The target is a eukaryotic protein containing an NFACT RNA-binding domain, and the binder is a 68-residue miniprotein with two helices.

Target sequence: MVLYYTPADAATTGHVIYVGRDKVENEDLIKYGLEHDVWFHVDKLSSAHVYLRMRPGQTMDDITAEELRDCAQLVKANSIAGNKQNDLHVIYTPWGNLLKRGDMDVGQVSFKDESNALVRRVKVKTRDNEIVNRLNKTKVEAYPDLHAEREAFEESVRQAKKEAYRIEEAKRLEEERARKADIEARDYKHIMVDEKMKSNKEMAKKYESYEDAEDDFM

Starting binder: SLEELYMTILQLAYLKRQIRRARIYLEALKRGGSSSEEIESAEEYIRSLEKLAKEAEEEIERMARESQ

Here is the predicted structure of the unmutated complex.
Amino acid sequence: MVLYYTPADAATTGHVIYVGRDKVENEDLIKYGLEHDVWFHVDKLSSAHVYLRMRPGQTMDDITAEELRDCAQLVKANSIAGNKQNDLHVIYTPWGNLLKRGDMDVGQVSFKDESNALVRRVKVKTRDNEIVNRLNKTKVEAYPDLHAEREAFEESVRQAKKEAYRIEEAKRLEEERARKADIEARDYKHIMVDEKMKSNKEMAKKYESYEDAEDDFM
Amino acid sequence: SLEELYMTILQLAYLKRQIRRARIYLEALKRGGSSSEEIESAEEYIRSLEKLAKEAEEEIERMARESQ
């Protein structure tokens, strides 16, 4: 079972929050996360694993201040010890930075890169019941097929790469056809001008010059 | 660029999948007799995703026309 919550600015961002409630659910969420997910946890205490799912290609720099507060308050509220502490630190890192080794206990994780650029912290001074209550009103319980969701995302990556390449290739081909046609049109106009100059000056026509000026608009 | 085009196409595919899920959930709310507030909230979320999807479609069309 996965709990879903709607952040304050979801109407602008299209982001969603999802949460594992126990160690077994957390193991599946660690295994089947997406590259645009950000994991939130109370620093140094037991807590729920809270994920912000952003749009593909977004990073932690795209997390809004509202979403940061929403996720930090939610993870604090879902920590027995942490919910009672003031000035609590919440850590967050991209899903892809989570390291799960075979020798770790259920619910334990570490980080591939522990630098401050990738493992960030935010302080939560006190529980904000307005935020927590708002989020709880949006809560949805679901039973997603996490493996199938990851497989669908990976297929979307392959298909998006193919489609991007197809569009760029079609654009290059059209540009080549247009360039070739323009070269041929200029060669034809050169021949027409030469023929008129050789035959008679009274046959020379302003509108061939005018026609050349109009080609700049097509 | 190709990278920008690829990422925008991927975002569009992701948004379309999220819209489909949200519509399935909305239909479940309606059949379950959920409150009008819950139904309207789900409808508003779908409209927001549809707006983002339309913006992504327009960006893809723009990039397909531009020489980059």

The site runs along a target helix from Glu149 to Lys171, past a loop around Pro56, to a patch spanning Ala10 to Gly14. Every structure and outcome here is a computer prediction, with nothing measured experimentally. Each trial mutates the template, meaning the best binder so far.

What happens in trial 1, with methionine in place of Arg17, arginine in place of both Tyr25 and Gly32, and aspartate in place of Glu37?

Result: The set is expected to enhance affinity and becomes the template. Position 17 trades a hydrogen bond to the target's Ser156 for packing against Ala152 and Phe153, nonpolar partners that plausibly suit methionine. The binder's Tyr14 also gains Phe153, and Arg25 keeps the contact with target Val140.

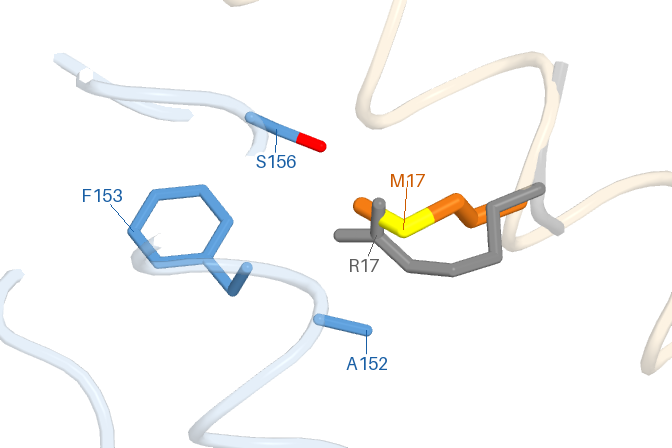
Methionine (orange) in place of Arg17 (gray), near target Ala152, Phe153 and Ser156 (blue). Only one of the repeated predictions is pictured each time, with dashes for its possible hydrogen bonds; only those that persist from model to model count as bonds in the text.

How does trial 2 fare, with lysine in place of Leu5, leucine in place of Ile9 and Arg32, and aspartate in place of Glu38?

Result: It is predicted to be very harmful. Lys5 forms a salt bridge with the target's Glu168 but sits near Lys171, whose like charge may offset it. Leu9 keeps the old partners, so contacts explain little of the drop.

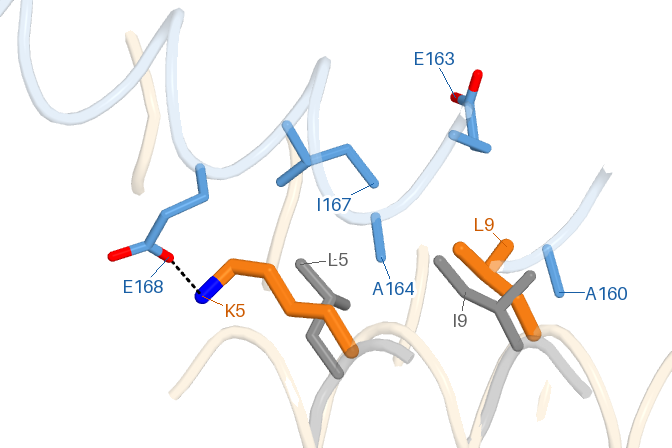
Leucine in place of Ile9 and lysine in place of Leu5, near target Ala160, Ala164 and Glu168.

Trial 3 puts isoleucine in place of Tyr6 and Ser48, histidine in place of Tyr14, and glutamate in place of Arg32. What follows?

Result: These mutations are expected to reduce affinity greatly. Tyr14 touches the target's His36, Arg53, Pro56 and Phe153 and hydrogen-bonds to the Met54 backbone. The shorter histidine retains only Pro56, while Ile48 cannot make serine's hydrogen bond.

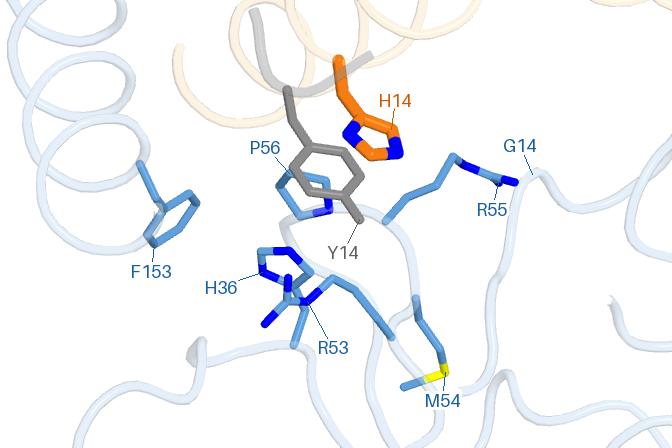
Histidine in place of Tyr14, near target His36, Met54, Pro56 and Phe153.

What about trial 4, with methionine in place of Ile9, tyrosine in place of Gln11, threonine in place of Tyr14, and tryptophan in place of Tyr45?

Result: The combination is predicted to be very harmful. Positions 11, 14 and 45 all lose their hydrogen bonds to the target. Threonine seems too short to reach the target's His36 and Arg53.

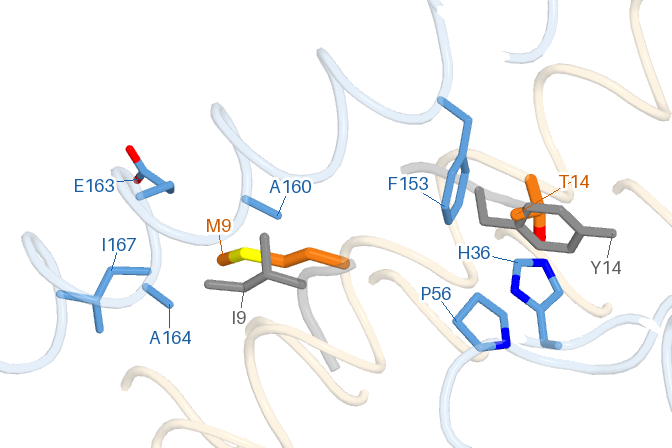
Threonine in place of Tyr14 and methionine in place of Ile9, near target Pro56, Phe153 and Ala160.

What comes of trial 5, with phenylalanine in place of Leu5, glutamine in place of Met7, tryptophan in place of Leu10, and isoleucine in place of Leu52?

Result: It is expected to reduce affinity sharply, and the binder cannot be placed reliably. Leu10 nestles among the target's Pro56, Phe153 and Val157, where tryptophan may be too bulky.

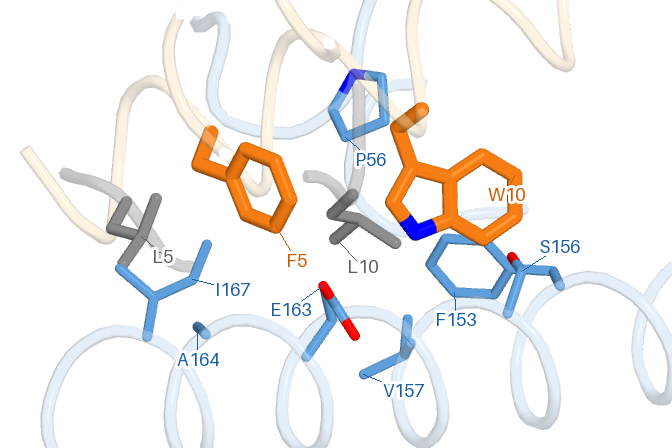
Tryptophan in place of Leu10 and phenylalanine in place of Leu5, near target Pro56, Phe153 and Ile167.

Trial 6 uses arginine in place of Leu5, lysine in place of Tyr6, glutamate in place of Leu10, and alanine in place of Leu49. What is the effect?

Result: The set is predicted to be severely harmful, with no trustworthy binding arrangement. Charges now occupy a greasy face of the binder, and burying them probably costs too much.

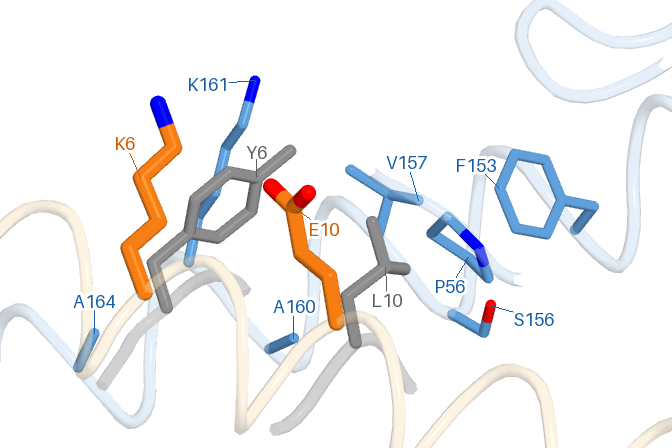
Glutamate in place of Leu10 and lysine in place of Tyr6, near target Phe153, Val157 and Ala160.

How does trial 7 turn out, with phenylalanine in place of Tyr6 and Leu10, glutamine in place of Met7, and methionine in place of Arg21?

Result: This is expected to reduce affinity greatly. Phe10 keeps leucine's partners, but Gln7 leaves the target's Pro56 and Gly57, and Met21 cannot form the salt bridge to Glu149.

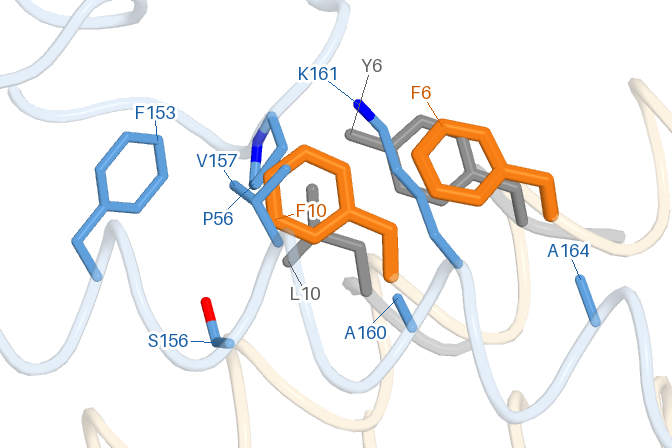
Phenylalanine in place of Leu10 and Tyr6, near target Phe153, Val157 and Lys161.

And trial 8, with aspartate in place of Tyr6, asparagine in place of Arg21, leucine in place of Arg25, and tyrosine in place of Ser48?

Result: It is predicted to be very harmful, leaving the binder's position uncertain. A short, charged aspartate seems a poor substitute for a ring lying against the target's Val157, Ala160 and Lys161.

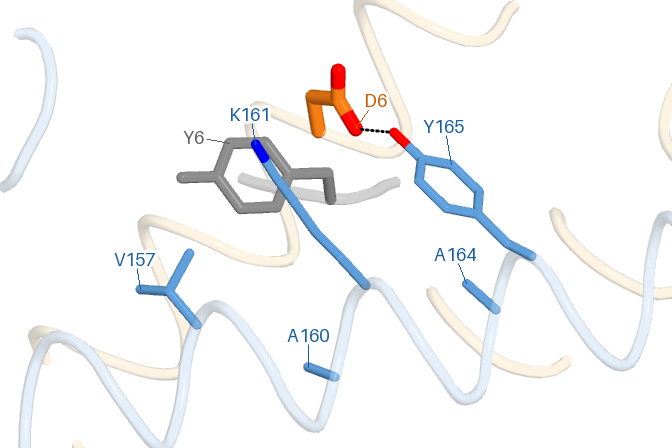
Aspartate in place of Tyr6, near target Val157, Ala160 and Lys161.

Trial 9 has phenylalanine in place of Tyr6 and Met63, aspartate in place of Tyr45, and threonine in place of Ser48. What happens?

Result: The mutations are expected to reduce affinity. Phe6 and Thr48 largely preserve the old interactions. Asp45 is the likelier cause, giving up packing on the target's Ala10 and Gly14 and a hydrogen bond to the Gly14 backbone.

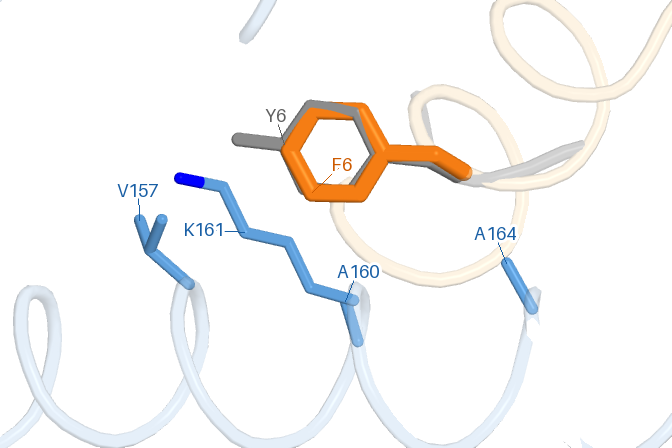
Phenylalanine in place of Tyr6, near target Val157, Ala160 and Lys161.

What does trial 10 bring, with aspartate in place of Tyr6, phenylalanine in place of Met7, and isoleucine in place of Leu10 and Tyr14?

Result: It is predicted to be highly harmful, and no dependable complex emerges. Removing both tyrosine rings plausibly strips away much of the packing surface.

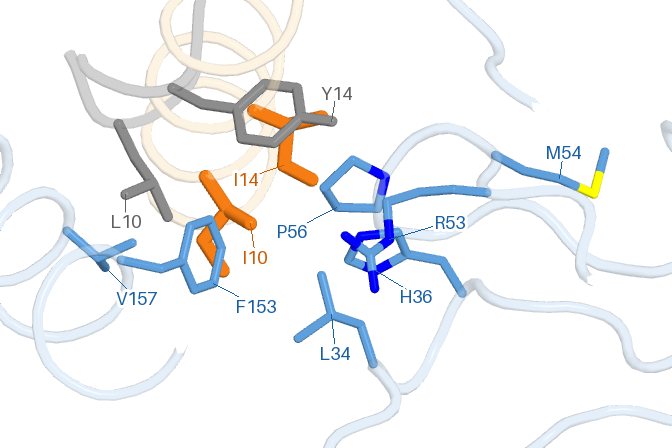
Isoleucine in place of Tyr14 and Leu10, near target His36, Pro56 and Phe153.

How about trial 11, with phenylalanine in place of Leu10, valine in place of Leu29, glutamate in place of Tyr45, and glycine in place of Met63?

Result: The set is expected to reduce affinity steeply. Phe10 loses the target's Ser156, the smaller Val29 only grazes Val140, and Glu45 abandons Ala10 and Gly14. Gly63 loses its backbone bond to target Lys171.

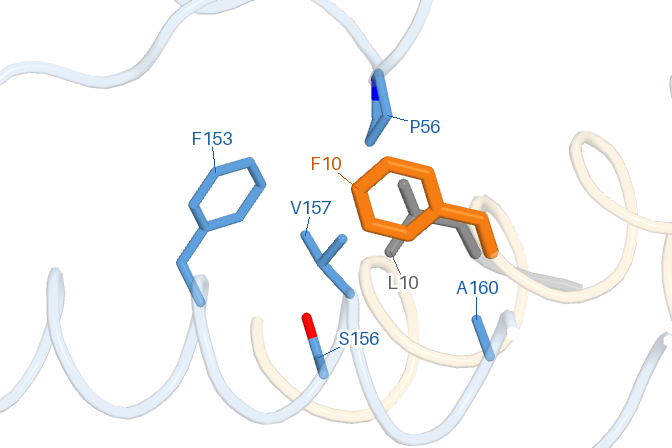
Phenylalanine in place of Leu10, near target Pro56, Phe153 and Ser156.

Trial 12 places glutamate in place of Leu10, histidine in place of Gln11, tyrosine in place of Glu44, and methionine in place of Glu66. How does it do?

Result: This is predicted to be very harmful. Glu10 loses the target's Phe153, Ser156 and Ala160, again suggesting that charge suits this hollow poorly. Tyr44 gains packing on target Ala11, apparently too little to compensate.

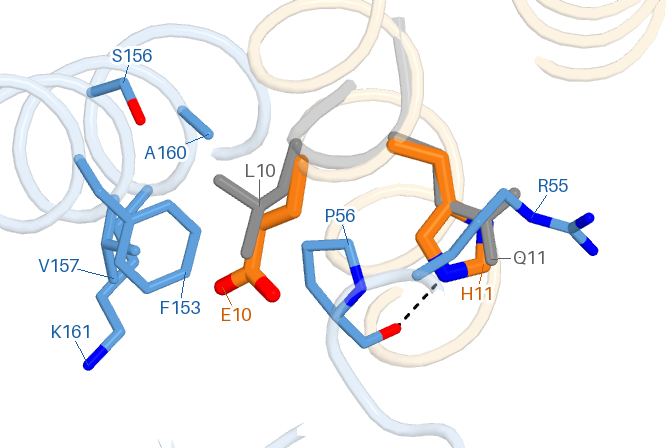
Glutamate in place of Leu10 and histidine in place of Gln11, near target Arg55, Pro56 and Phe153.

What follows in trial 13, with tyrosine in place of Leu10, alanine in place of Met17, histidine in place of Arg25, and aspartate in place of Glu66?

Result: The combination is predicted to be harmless but no gain, so the template stays. Tyr10 loses some packing yet hydrogen-bonds to the target's His36, which phenylalanine cannot do. That bond and His25's new contact with target Tyr4 may balance the losses, which include the binder's Arg21 salt bridge.

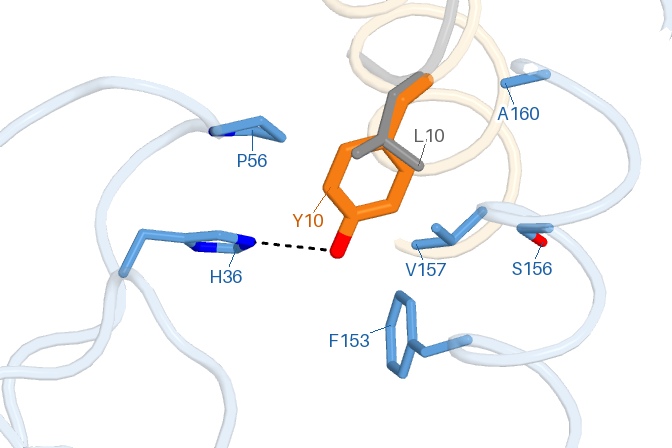
Tyrosine in place of Leu10, near target His36, Pro56 and Val157.

What of trial 14, with isoleucine in place of Leu5, phenylalanine in place of Leu10, serine in place of Ala13, and lysine in place of Arg32?

Result: It is expected to reduce affinity greatly. Ile5 loses the target's Glu168, and Phe10 loses Ser156 and Ala160. The binder's Gln11 and Tyr14 also shed hydrogen bonds, perhaps displaced by the ring.

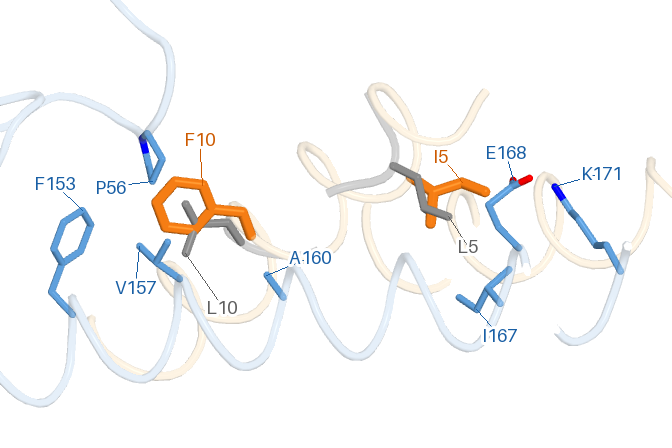
Phenylalanine in place of Leu10 and isoleucine in place of Leu5, near target Phe153, Ala160 and Glu168.

Trial 15 has phenylalanine in place of Tyr6, leucine in place of Gln11, arginine in place of Glu38, and alanine in place of Ser41. What is the outcome?

Result: The set is predicted to be helpful and becomes the template. Phe6 keeps tyrosine's partners, and Leu11 rests against the target's Arg55 without glutamine's hydrogen bonds. Arg38 bonds to the backbone of target Asn136, despite nearby Lys139's like charge, and Ala41 meets Thr138. This added grip may explain the gain, though no mutation is tested alone.

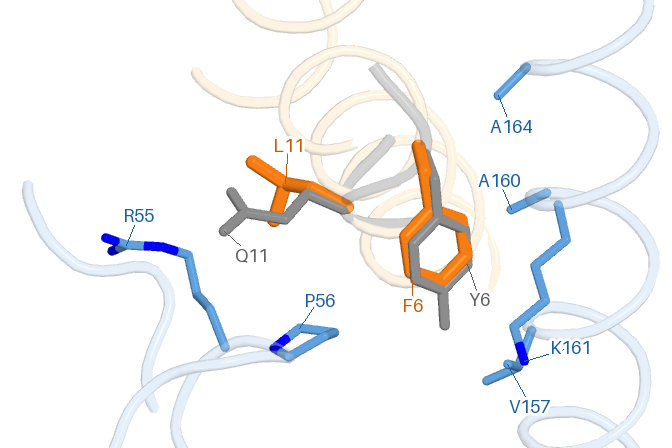
Phenylalanine in place of Tyr6 and leucine in place of Gln11, near target Arg55, Val157 and Lys161.

How does trial 16 fare, with methionine in place of Arg21, tryptophan in place of Arg25, aspartate in place of Tyr45, and tyrosine in place of Leu52?

Result: These mutations are expected to reduce affinity sharply. Met21 and Trp25 lose contact with the target, and Asp45 forfeits packing on its Thr6, Ala10 and Val16 and backbone bonds to Gly14 and His15. Tyr52's new bond to target Thr12 seems insufficient compensation.

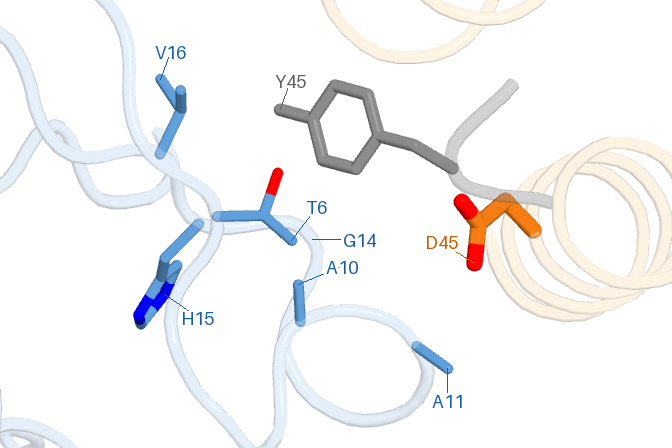
Aspartate in place of Tyr45, near target Thr6, Ala10, Gly14 and Val16.

The best design carries the mutations of trials 1 and 15, and is confidently modelled on the target: SLEELFMTILLLAYLKMQIRRARIRLEALKRRGSSSDRIEAAEEYIRSLEKLAKEAEEEIERMARESQ

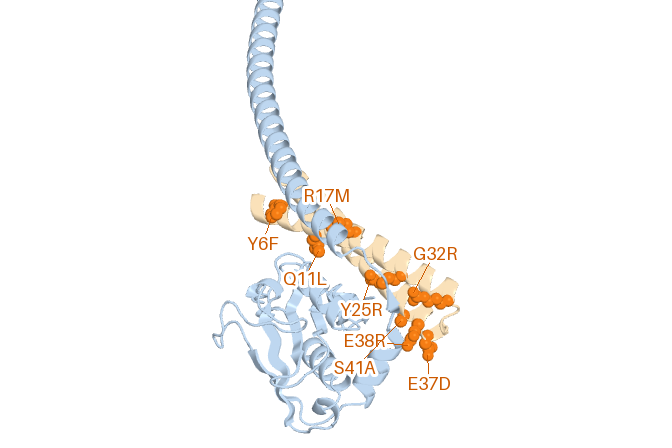
The final complex, with the target pale blue, the binder pale orange and side chains that differ from the start as orange spheres.

Because mutations come in groups, the lessons for single positions are inferences. The predictions favor a nonpolar binder face of Leu5, Ile9, Leu10, Met17 and an aromatic ring at 6, lying along the target's helix from Ala152 to Glu168. They favor Tyr14 between the target's Pro56 loop and Phe153, and Tyr45 by its Gly14, each combining ring packing with hydrogen bonding to the backbone. Long arginines suit the edge at binder positions 21, 25, 32 and 38, with a small alanine at 41.

The predictions argue against charges at binder positions 5, 6 and 10, smaller side chains at 14, and acids at 45. At position 10, tyrosine appears tolerated, while phenylalanine and tryptophan are best avoided.